# Reading a nanobody interface with a DUF3010 family protein

The target is a DUF3010 family protein from Pseudomonadota: MVVLGVEFSASDMNYVAIRSDGNSYEIMTSNRMTLGGTRDRNALVAFQDAVKAVLNDVDPDILAIKGKPESGKMQAGAASLKMEAILLANTPCAADFVSGQRINQTDDEAPSLYAYLQPALRAAIAAFRREIG

The starting binder is a 122-residue nanobody (VHH): EVQVVESGGGLVQPGGSLRLSCAASGFTSDTKVLLMGWYRQAPGNQHERVAIIFIGGNTIYPDSVKGRFTISRDNAKNTGYLQMNSLKSEDTAVYYCATLSSRPGSDMERYWGQGTQVTVSS

In silico complex, binder last:
């Protein structure tokens, strides 16, 4: 089963794709992509094209996104909400929103990944573990 | 409408065997059945995952059943099977089949069967 884990931070989409068949997983790909401007048409199109390329390359069974509030003091910024909207509008598979608490309770780490990619990895693992029960 | 129906439960002696079936129907042609799983609950216990089979054929078993239970699926019929060998009294439980499915542009859907009783008693 292929899970694409995603965490939005400021103007960045951090992502990690895993293939898992149980208690172990293999990292298929990982990277960071940036939205260059929240009201710049060319930046939005470039981000969408990059998202489509990743989704086509990974072909995920599940999209696991670290959930962010859409209102209140802890609300996601405009860049994050727009990146999330572009991702959701282009995903070929179901999306699972993973709470920050579930991610924090996931103690898995991949030493080969940069620290800023670990939340996306944990989102993918948490979603996988929830779906297998 | 999607239906998940278990069959094959019953009473068996320790060391015996049973084969459970899980018939899943009502999925549209654009639906991926990502996994089929067996879960069990004995009186006074929490639910336990017993076996998972993924769309690609990979399987998961907890140590409590590994080597004794085998899950399989027939994707053409959307049917799963749990072969239970060398049954022990601690395997006595209600066994539930569940599916996790996905369609383009839709949320994932989980469907549960009603359960089938397995009793291992001398």
């Amino acid at each position: 089963m292929v899970v694409l884990g995603v965490e939005f931070s400021a103007s960045d989409m951090n992502y990690v794709a895993i293939r898992s068949d149980g208690n172990s997983y293999e990292i298929m790909t990982s990277n960071r992509m940036t939205l260059g401007g929240t009201r710049d048409r060319n930046a939005l199109v470039a981000f969408q094209d990059a998202v489509k390329a990743v989704l086509n390359d990974v072909d995920p069974d599940i999209l696991a996104i670290k959930g962010k509030p859409e209102s209140g003091k802890m609300q996601a910024g405009a860049a994050s909400l727009k990146m999330e909207a572009i991702l959701l509008a282009n995903t070929p598979c179901a999306a699972d929103f993973v709470s920050g608490q579930r991610i924090n309770q996931t103690d898995d780490e991949a030493p080969s990944l940069y620290a800023y990619l670990q939340p996306a990895l944990r989102a993918a693992i948490a979603a996988f573990r929830r779906e297998i029960g | 409408e999607v239906q998940v129906v278990e069959s094959g439960g019953g009473l068996v002696q320790p060391g015996g065997s049973l084969r459970l079936s899980c018939a899943a129907s009502g999925f549209t042609s654009d639906t991926k059945v990502l996994l089929m799983g067996w879960y069990r609950q004995a009186p006074g216990n929490q639910h336990e995952r017993v076996a998972i089979i993924f769309i690609g054929g990979n399987t998961i078993y907890p140590d409590s059943v590994k080597g004794r239970f085998t899950i399989s699926r027939d994707n053409a019929k959307n049917t799963g099977y749990l072969q239970m060998n060398s049954l022990k009294s601690e395997d006595t439980a209600v066994y539930y089949c569940a599916t996790l499915s996905s369609r383009p542009g839709s949320d994932m859907e989980r469907y549960w069967g009603q359960g089938t009783q397995v009793t291992v008693s001398s």

Residues are numbered sequentially along each chain, with no antibody numbering scheme. The site includes the target's C-terminal helix (F128, E131, I132), a loop carrying D21 and G22, and a stretch where acidic D61 sits beside hydrophobic I62. The binder's CDR2 spans the loop and helix, CDR1 meets target D61, and CDR3 reaches target I62 and E131. Binder framework residues Y39 and R49 also contact the helix.

Every structure and outcome here is a computer prediction, unconfirmed by experiment. Each mutant is built on and compared with the baseline, the best design up to that point.

## The hydrophobic contacts of CDR2 and CDR3

The first mutant is F54→I/I60→L/L100→W. In the starting binder, F54 lies against target D21, F128 and I132, I60 rests on target G22, and L100 leans on target E131.

I'd call F54→I/I60→L/L100→W a loser for predicted binding, so the baseline stays. The mutant cannot be placed reliably on the target. Losing the flat ring at 54 or adding bulk at 100 could spoil the fit, but simultaneous edits leave the cause open.

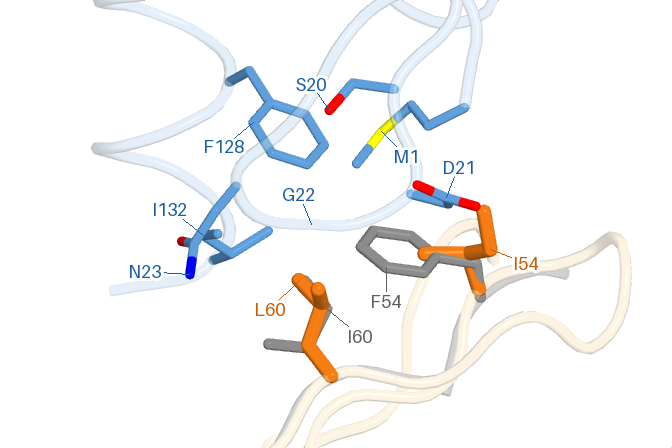
F54→I and I60→L are overlaid on the earlier pose near target D21, G22, F128 and I132, with old side chains gray, new ones orange and target residues blue. Throughout, dashed lines are the polar contacts of just the one model drawn; the text goes by what most predictions agree on, which may be fewer bonds.

M108→S puts a small polar side chain in CDR3, where methionine lies between target I62 and E131.

The predicted binding verdict on M108→S: worsened, and the edit is dropped. No dependable arrangement of the complex emerges. Serine is probably too short and polar to cover target I62 as methionine does.

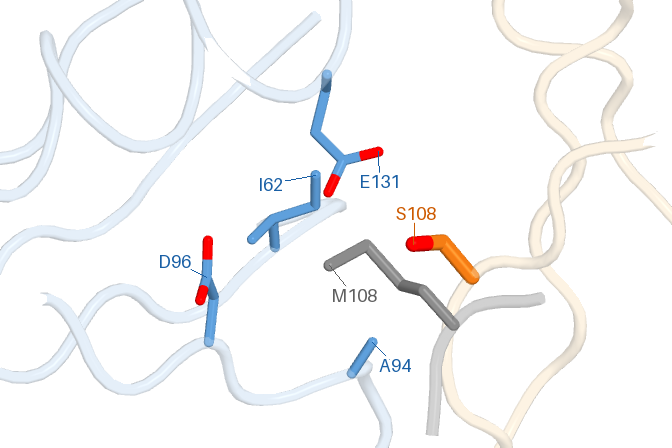
M108→S is shown with target I62, A94, D96 and E131.

S102→M lengthens a CDR3 residue that only grazes target D61.

For S102→M, the computed call is worse, so serine stays. The mutant's placement is too uncertain to read contacts from. One possibility is crowding, since a residue that makes little contact does not necessarily have room to grow.

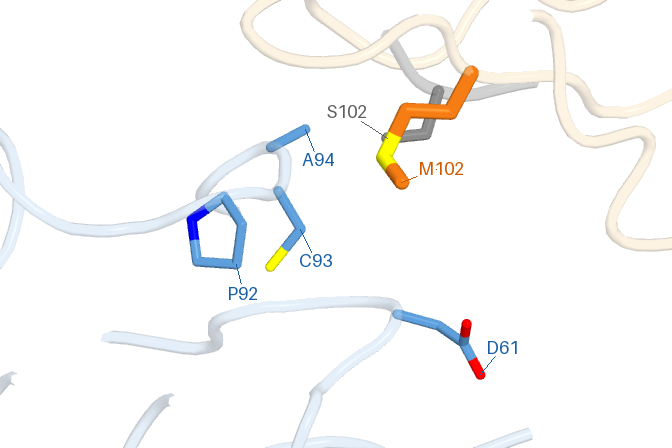
S102→M is shown with target D61, P92, C93 and A94.

I55→R replaces a hydrophobic CDR2 residue with a charged one. The isoleucine has no consistent contact with the target.

I55→R likely makes the nanobody a tighter binder than the baseline, according to the prediction, and it is carried forward. The arginine finds no lasting partner either. Elsewhere, binder L34 gains contact with target I62 and binder S102 hydrogen-bonds to the backbone of target D61 and A94, while binder R49 leaves target I132. A positive charge may suit this acidic site, but no direct contact at 55 explains the gain.

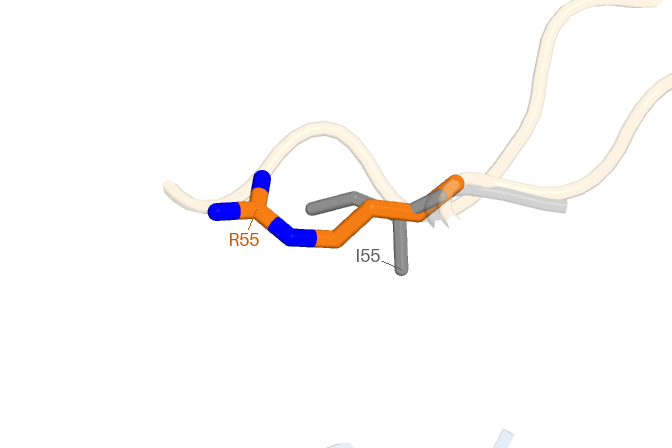
I55→R is shown with no target residue near enough to draw.

F54→R/N58→V/L100→Q changes both CDR2 and CDR3. In the baseline, F54 nestles among target M1, D21, G22, F128 and I132, while N58 touches target D21 and L100 touches target E131.

Given F54→R/N58→V/L100→Q, the mutant is expected to fall far short of the baseline in binding, and it is set aside. It yields no trustworthy bound structure. Putting a charge among the largely nonpolar neighbors of position 54 is a plausible cost, though the other edits may contribute.

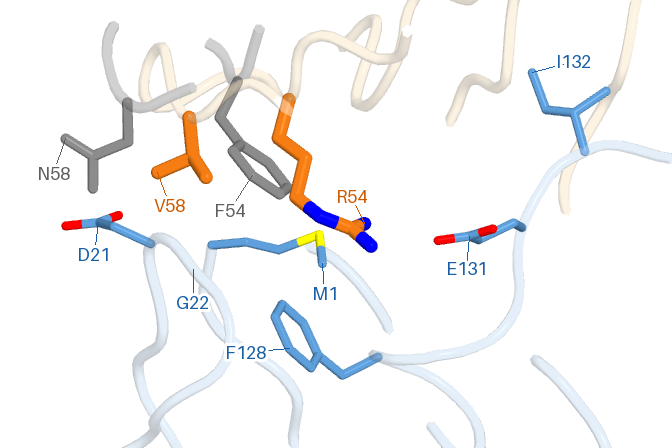
F54→R and N58→V are shown with target M1, D21, G22, F128, E131 and I132.

M108→L exchanges a flexible hydrophobic side chain for a branched one. The methionine currently contacts target I62, A94, D96 and E131.

For the M108→L mutant, modelled binding is stronger than the baseline's, and the edit joins I55→R. Leucine keeps target I62, A94 and E131 but gives up D96. Binder R49 returns to target I132 and bonds to the backbone of target G133, while the contacts recently gained by binder L34 and S102 disappear. Together with the serine result, this suggests that position 108 needs hydrophobic bulk, which leucine supplies in a more compact shape.

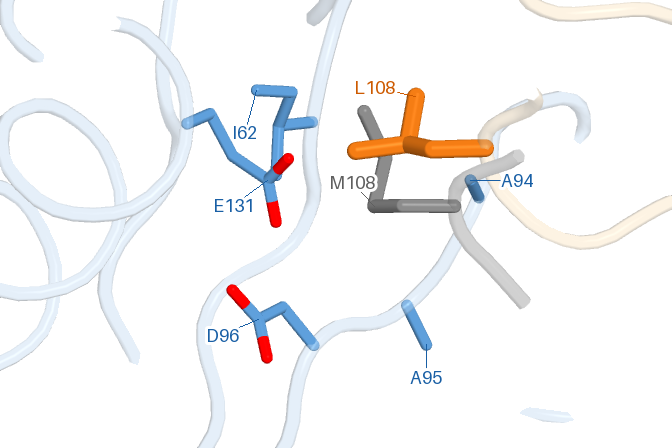
M108→L is shown with target I62, A94, A95, D96 and E131.

## Around the target's D21 loop and C-terminal helix

F54→Y/T59→A adds a hydroxyl to the ring that sits among target M1, D21, G22, F128 and I132. It also trims a threonine that brushes target D21.

I'd call F54→Y/T59→A a loser by a wide margin in predicted binding, and the baseline is unchanged. The bound geometry is too uncertain to interpret. The tyrosine hydroxyl may lack room or a hydrogen-bond partner, although this pair alone cannot assign the loss to either edit.

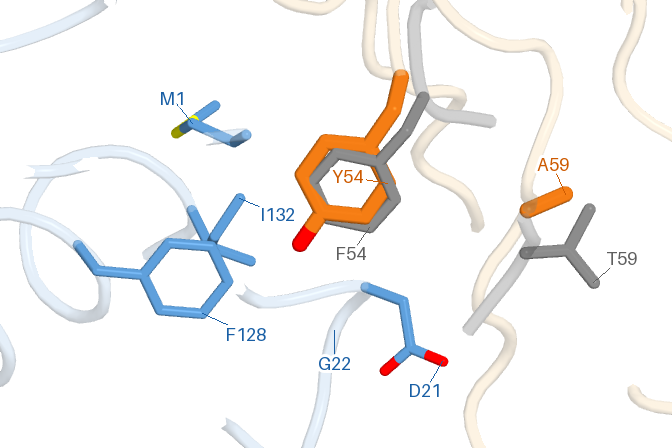
F54→Y and T59→A are shown with target M1, D21, G22, F128 and I132.

K32→H/I60→F/L100→N alters all three CDRs. K32 forms a salt bridge with target D61, I60 touches target G22, and L100 rests against target E131.

The predicted binding verdict on K32→H/I60→F/L100→N: about steady, so the edits are not adopted. H32 loses the salt bridge, F60 reaches target G22 and N23, and N100 hydrogen-bonds to the backbone and side chain of target E131. Binder L34, I52 and S102 gain contacts, while R49 and L108 lose some and R110 loses its salt bridge to target E131. Gains and losses may cancel, so an even result does not show that each edit is harmless.

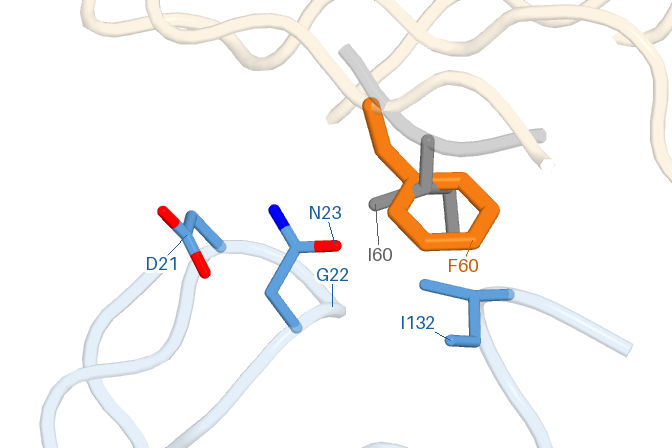
I60→F is shown with target D21, G22, N23 and I132.

L35→M changes a CDR1 leucine that lies just within reach of target M1, E131 and I132.

For L35→M, the computed call is worse, and leucine is retained. Methionine does settle against target I132, so the contacts do not explain the loss. Its more flexible chain may cost more to hold in place.

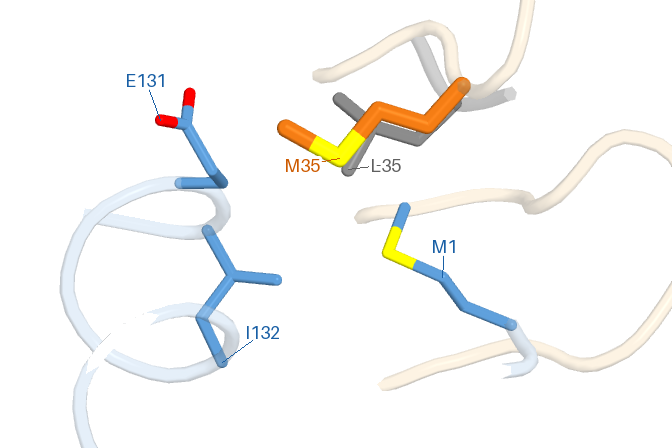
L35→M is shown with target M1, E131 and I132.

## The target's A94 segment and acidic loop

T59→A/D107→E edits two peripheral positions. T59 makes only slight contact with target D21, as D107 does with target A94.

T59→A/D107→E is predicted to make the nanobody a much tighter binder than the baseline, and both edits are carried forward. A59 has no persistent contact, and E107 only skims target A94 and A95. Elsewhere, binder K32 adds a salt bridge to target D59 and binder L34 regains target I62. Binder R49 replaces Y39 in bonding to the backbone of target I132, giving up its own earlier contacts.

The benefit may come from a small shift in how the binder sits, and neither edit can take sole credit. The presence of T59→A here does point toward tyrosine as the likelier problem in F54→Y/T59→A.

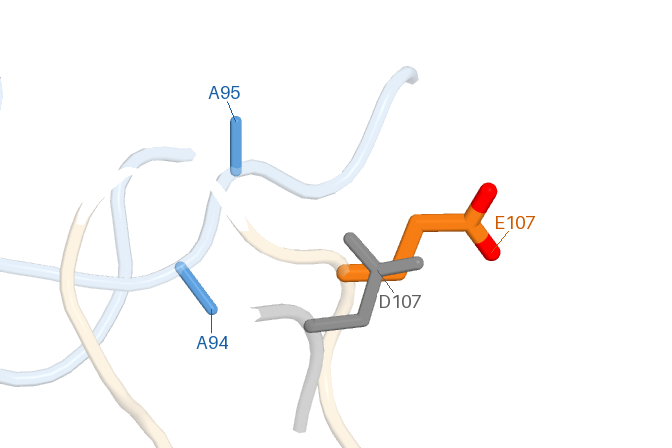
D107→E is shown with target A94 and A95.

S102→D introduces a negative charge. In the current baseline, this serine hydrogen-bonds to the backbone of target D61 and A94.

Given S102→D, the mutant is expected to bind far less well than the baseline, and it is discarded. Aspartate lies against target A94 and keeps that backbone bond, but loses the one to target D61. Binder K32 loses its bridge to target D59, and binder L34 and L35 leave target M1, although Y39 and R49 recover contacts with target I132. Aspartate cannot normally donate a side-chain hydrogen bond as serine does, and the nearby target acids probably repel it.

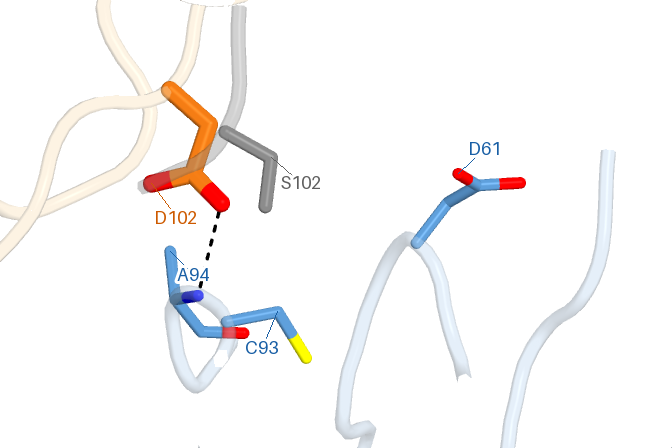
S102→D is shown with target D61, C93 and A94.

## The flanks of CDR2 and CDR3

N58→S shortens a CDR2 residue that rests on target D21 and hydrogen-bonds to its backbone.

For the N58→S mutant, modelled binding is roughly on par with the baseline's, so the edit is not kept. Serine still touches target D21 and now bonds to its side chain. One polar contact seems to substitute for the other.

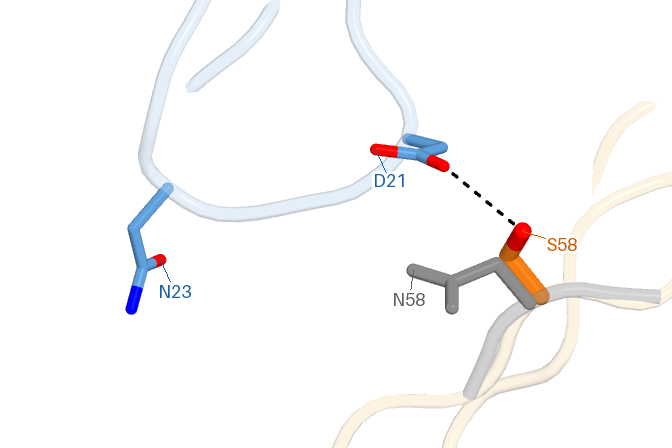
N58→S is shown with target D21 and N23.

S102→R places a long, positive side chain where serine links the backbones of target D61 and A94.

The predicted binding verdict on S102→R: greatly worsened, and serine stays. Arginine lies against target D61 and forms salt bridges with target D59 and D61, but serine's backbone bonds are gone. Binder E107 gains contact with target A94, while binder L34, L35 and L100 lose target I62, M1 and E131, respectively. Methionine, aspartate and arginine all fare poorly here, which suggests that a small hydroxyl side chain matters more than complementary charge.

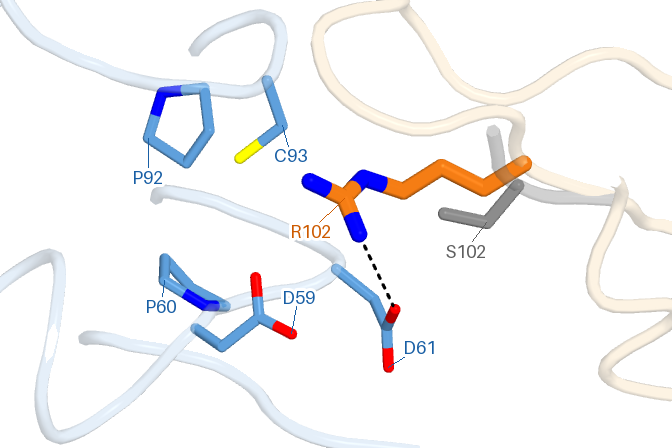
S102→R is shown with the old binder overlaid on the new pose, beside target D59, P60, D61, P92 and C93.

I52→E puts an acid in CDR2, where isoleucine sits against target I132.

For I52→E, the computed call is worse, leaving the baseline in place. Glutamate makes only glancing contact with target I132. Binder R49 also loses its backbone bond to that residue, and binder L35 loses target M1. A carboxylate is probably a poor partner for this nonpolar patch.

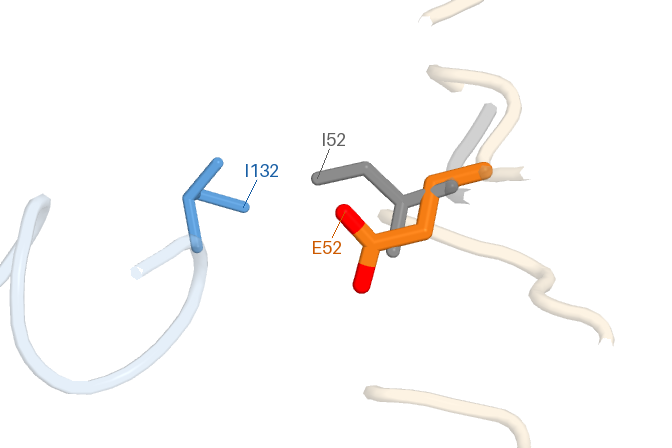
I52→E is shown with target I132.

N58→G/S106→Q/E107→R removes one side chain, lengthens another and reverses a charge. N58 touches target D21 and bonds to its backbone, S106 shares a backbone-to-backbone hydrogen bond with target A95, and E107 grazes target A94 and A95.

By the prediction, N58→G/S106→Q/E107→R likely makes a tighter binder, and this mutant becomes the baseline. G58 retains only faint contact with target D21, Q106 preserves the backbone bond, and R107 stays at the fringe of target A94 and A95. Binder I60 now also reaches target N23. A more positive binder may suit the acidic site, or glycine may let CDR2 settle differently, but the contacts single out no edit.

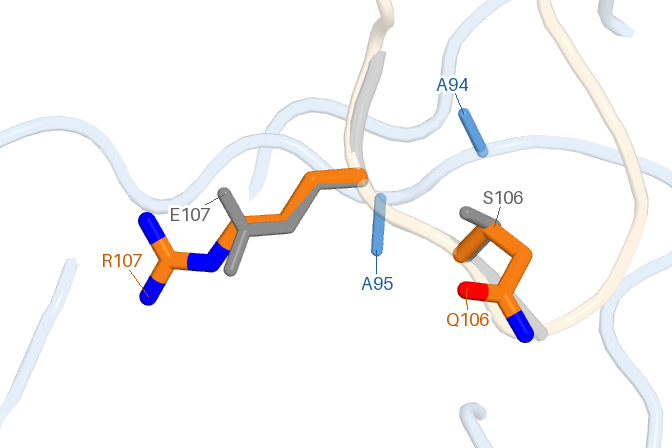
S106→Q and E107→R are shown with target A94 and A95.

## The whole interface

The best design of the series carries I55→R/N58→G/T59→A/S106→Q/D107→R/M108→L relative to the start. It is predicted to bind far better than the starting nanobody, and its interface is modelled with confidence.

Its sequence is: EVQVVESGGGLVQPGGSLRLSCAASGFTSDTKVLLMGWYRQAPGNQHERVAIIFRGGGAIYPDSVKGRFTISRDNAKNTGYLQMNSLKSEDTAVYYCATLSSRPGQRLERYWGQGTQVTVSS

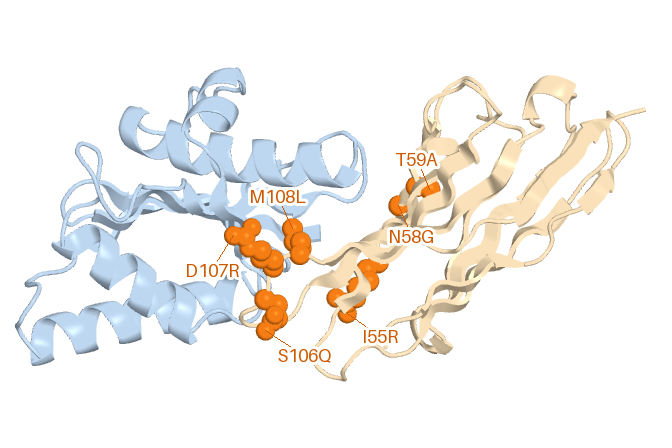
The final complex is shown with the target pale blue, the binder pale orange and the side chains that differ from the start as orange spheres.

The predictions favor a binder that covers target M1, I62, F128 and I132 with nonpolar side chains. On the binder, single edits support leucine over methionine or serine at 108, leucine over methionine at 35, and isoleucine over an acid at 52. F54 sits centrally and looks worth preserving, since every mutant replacing it fares worse, although each carries other edits too.

Around that core, the favored design grips the target's backbone. Binder S102 bonds to target D61 and A94, the main chain of binder R103 and Q106 pairs with target A94 and A95, and binder R49 and R110 hold the end of the helix. Positive side chains meet the acids, with binder K32 bridging to target D59 and D61, and binder R110 to target E131.

Binder positions 55, 58, 59, 106 and 107 appear to allow more freedom, with arginine at 55 favored on its own. The predictions argue against enlarging or charging S102, even to gain salt bridges, and against polar replacements at 52 and 108.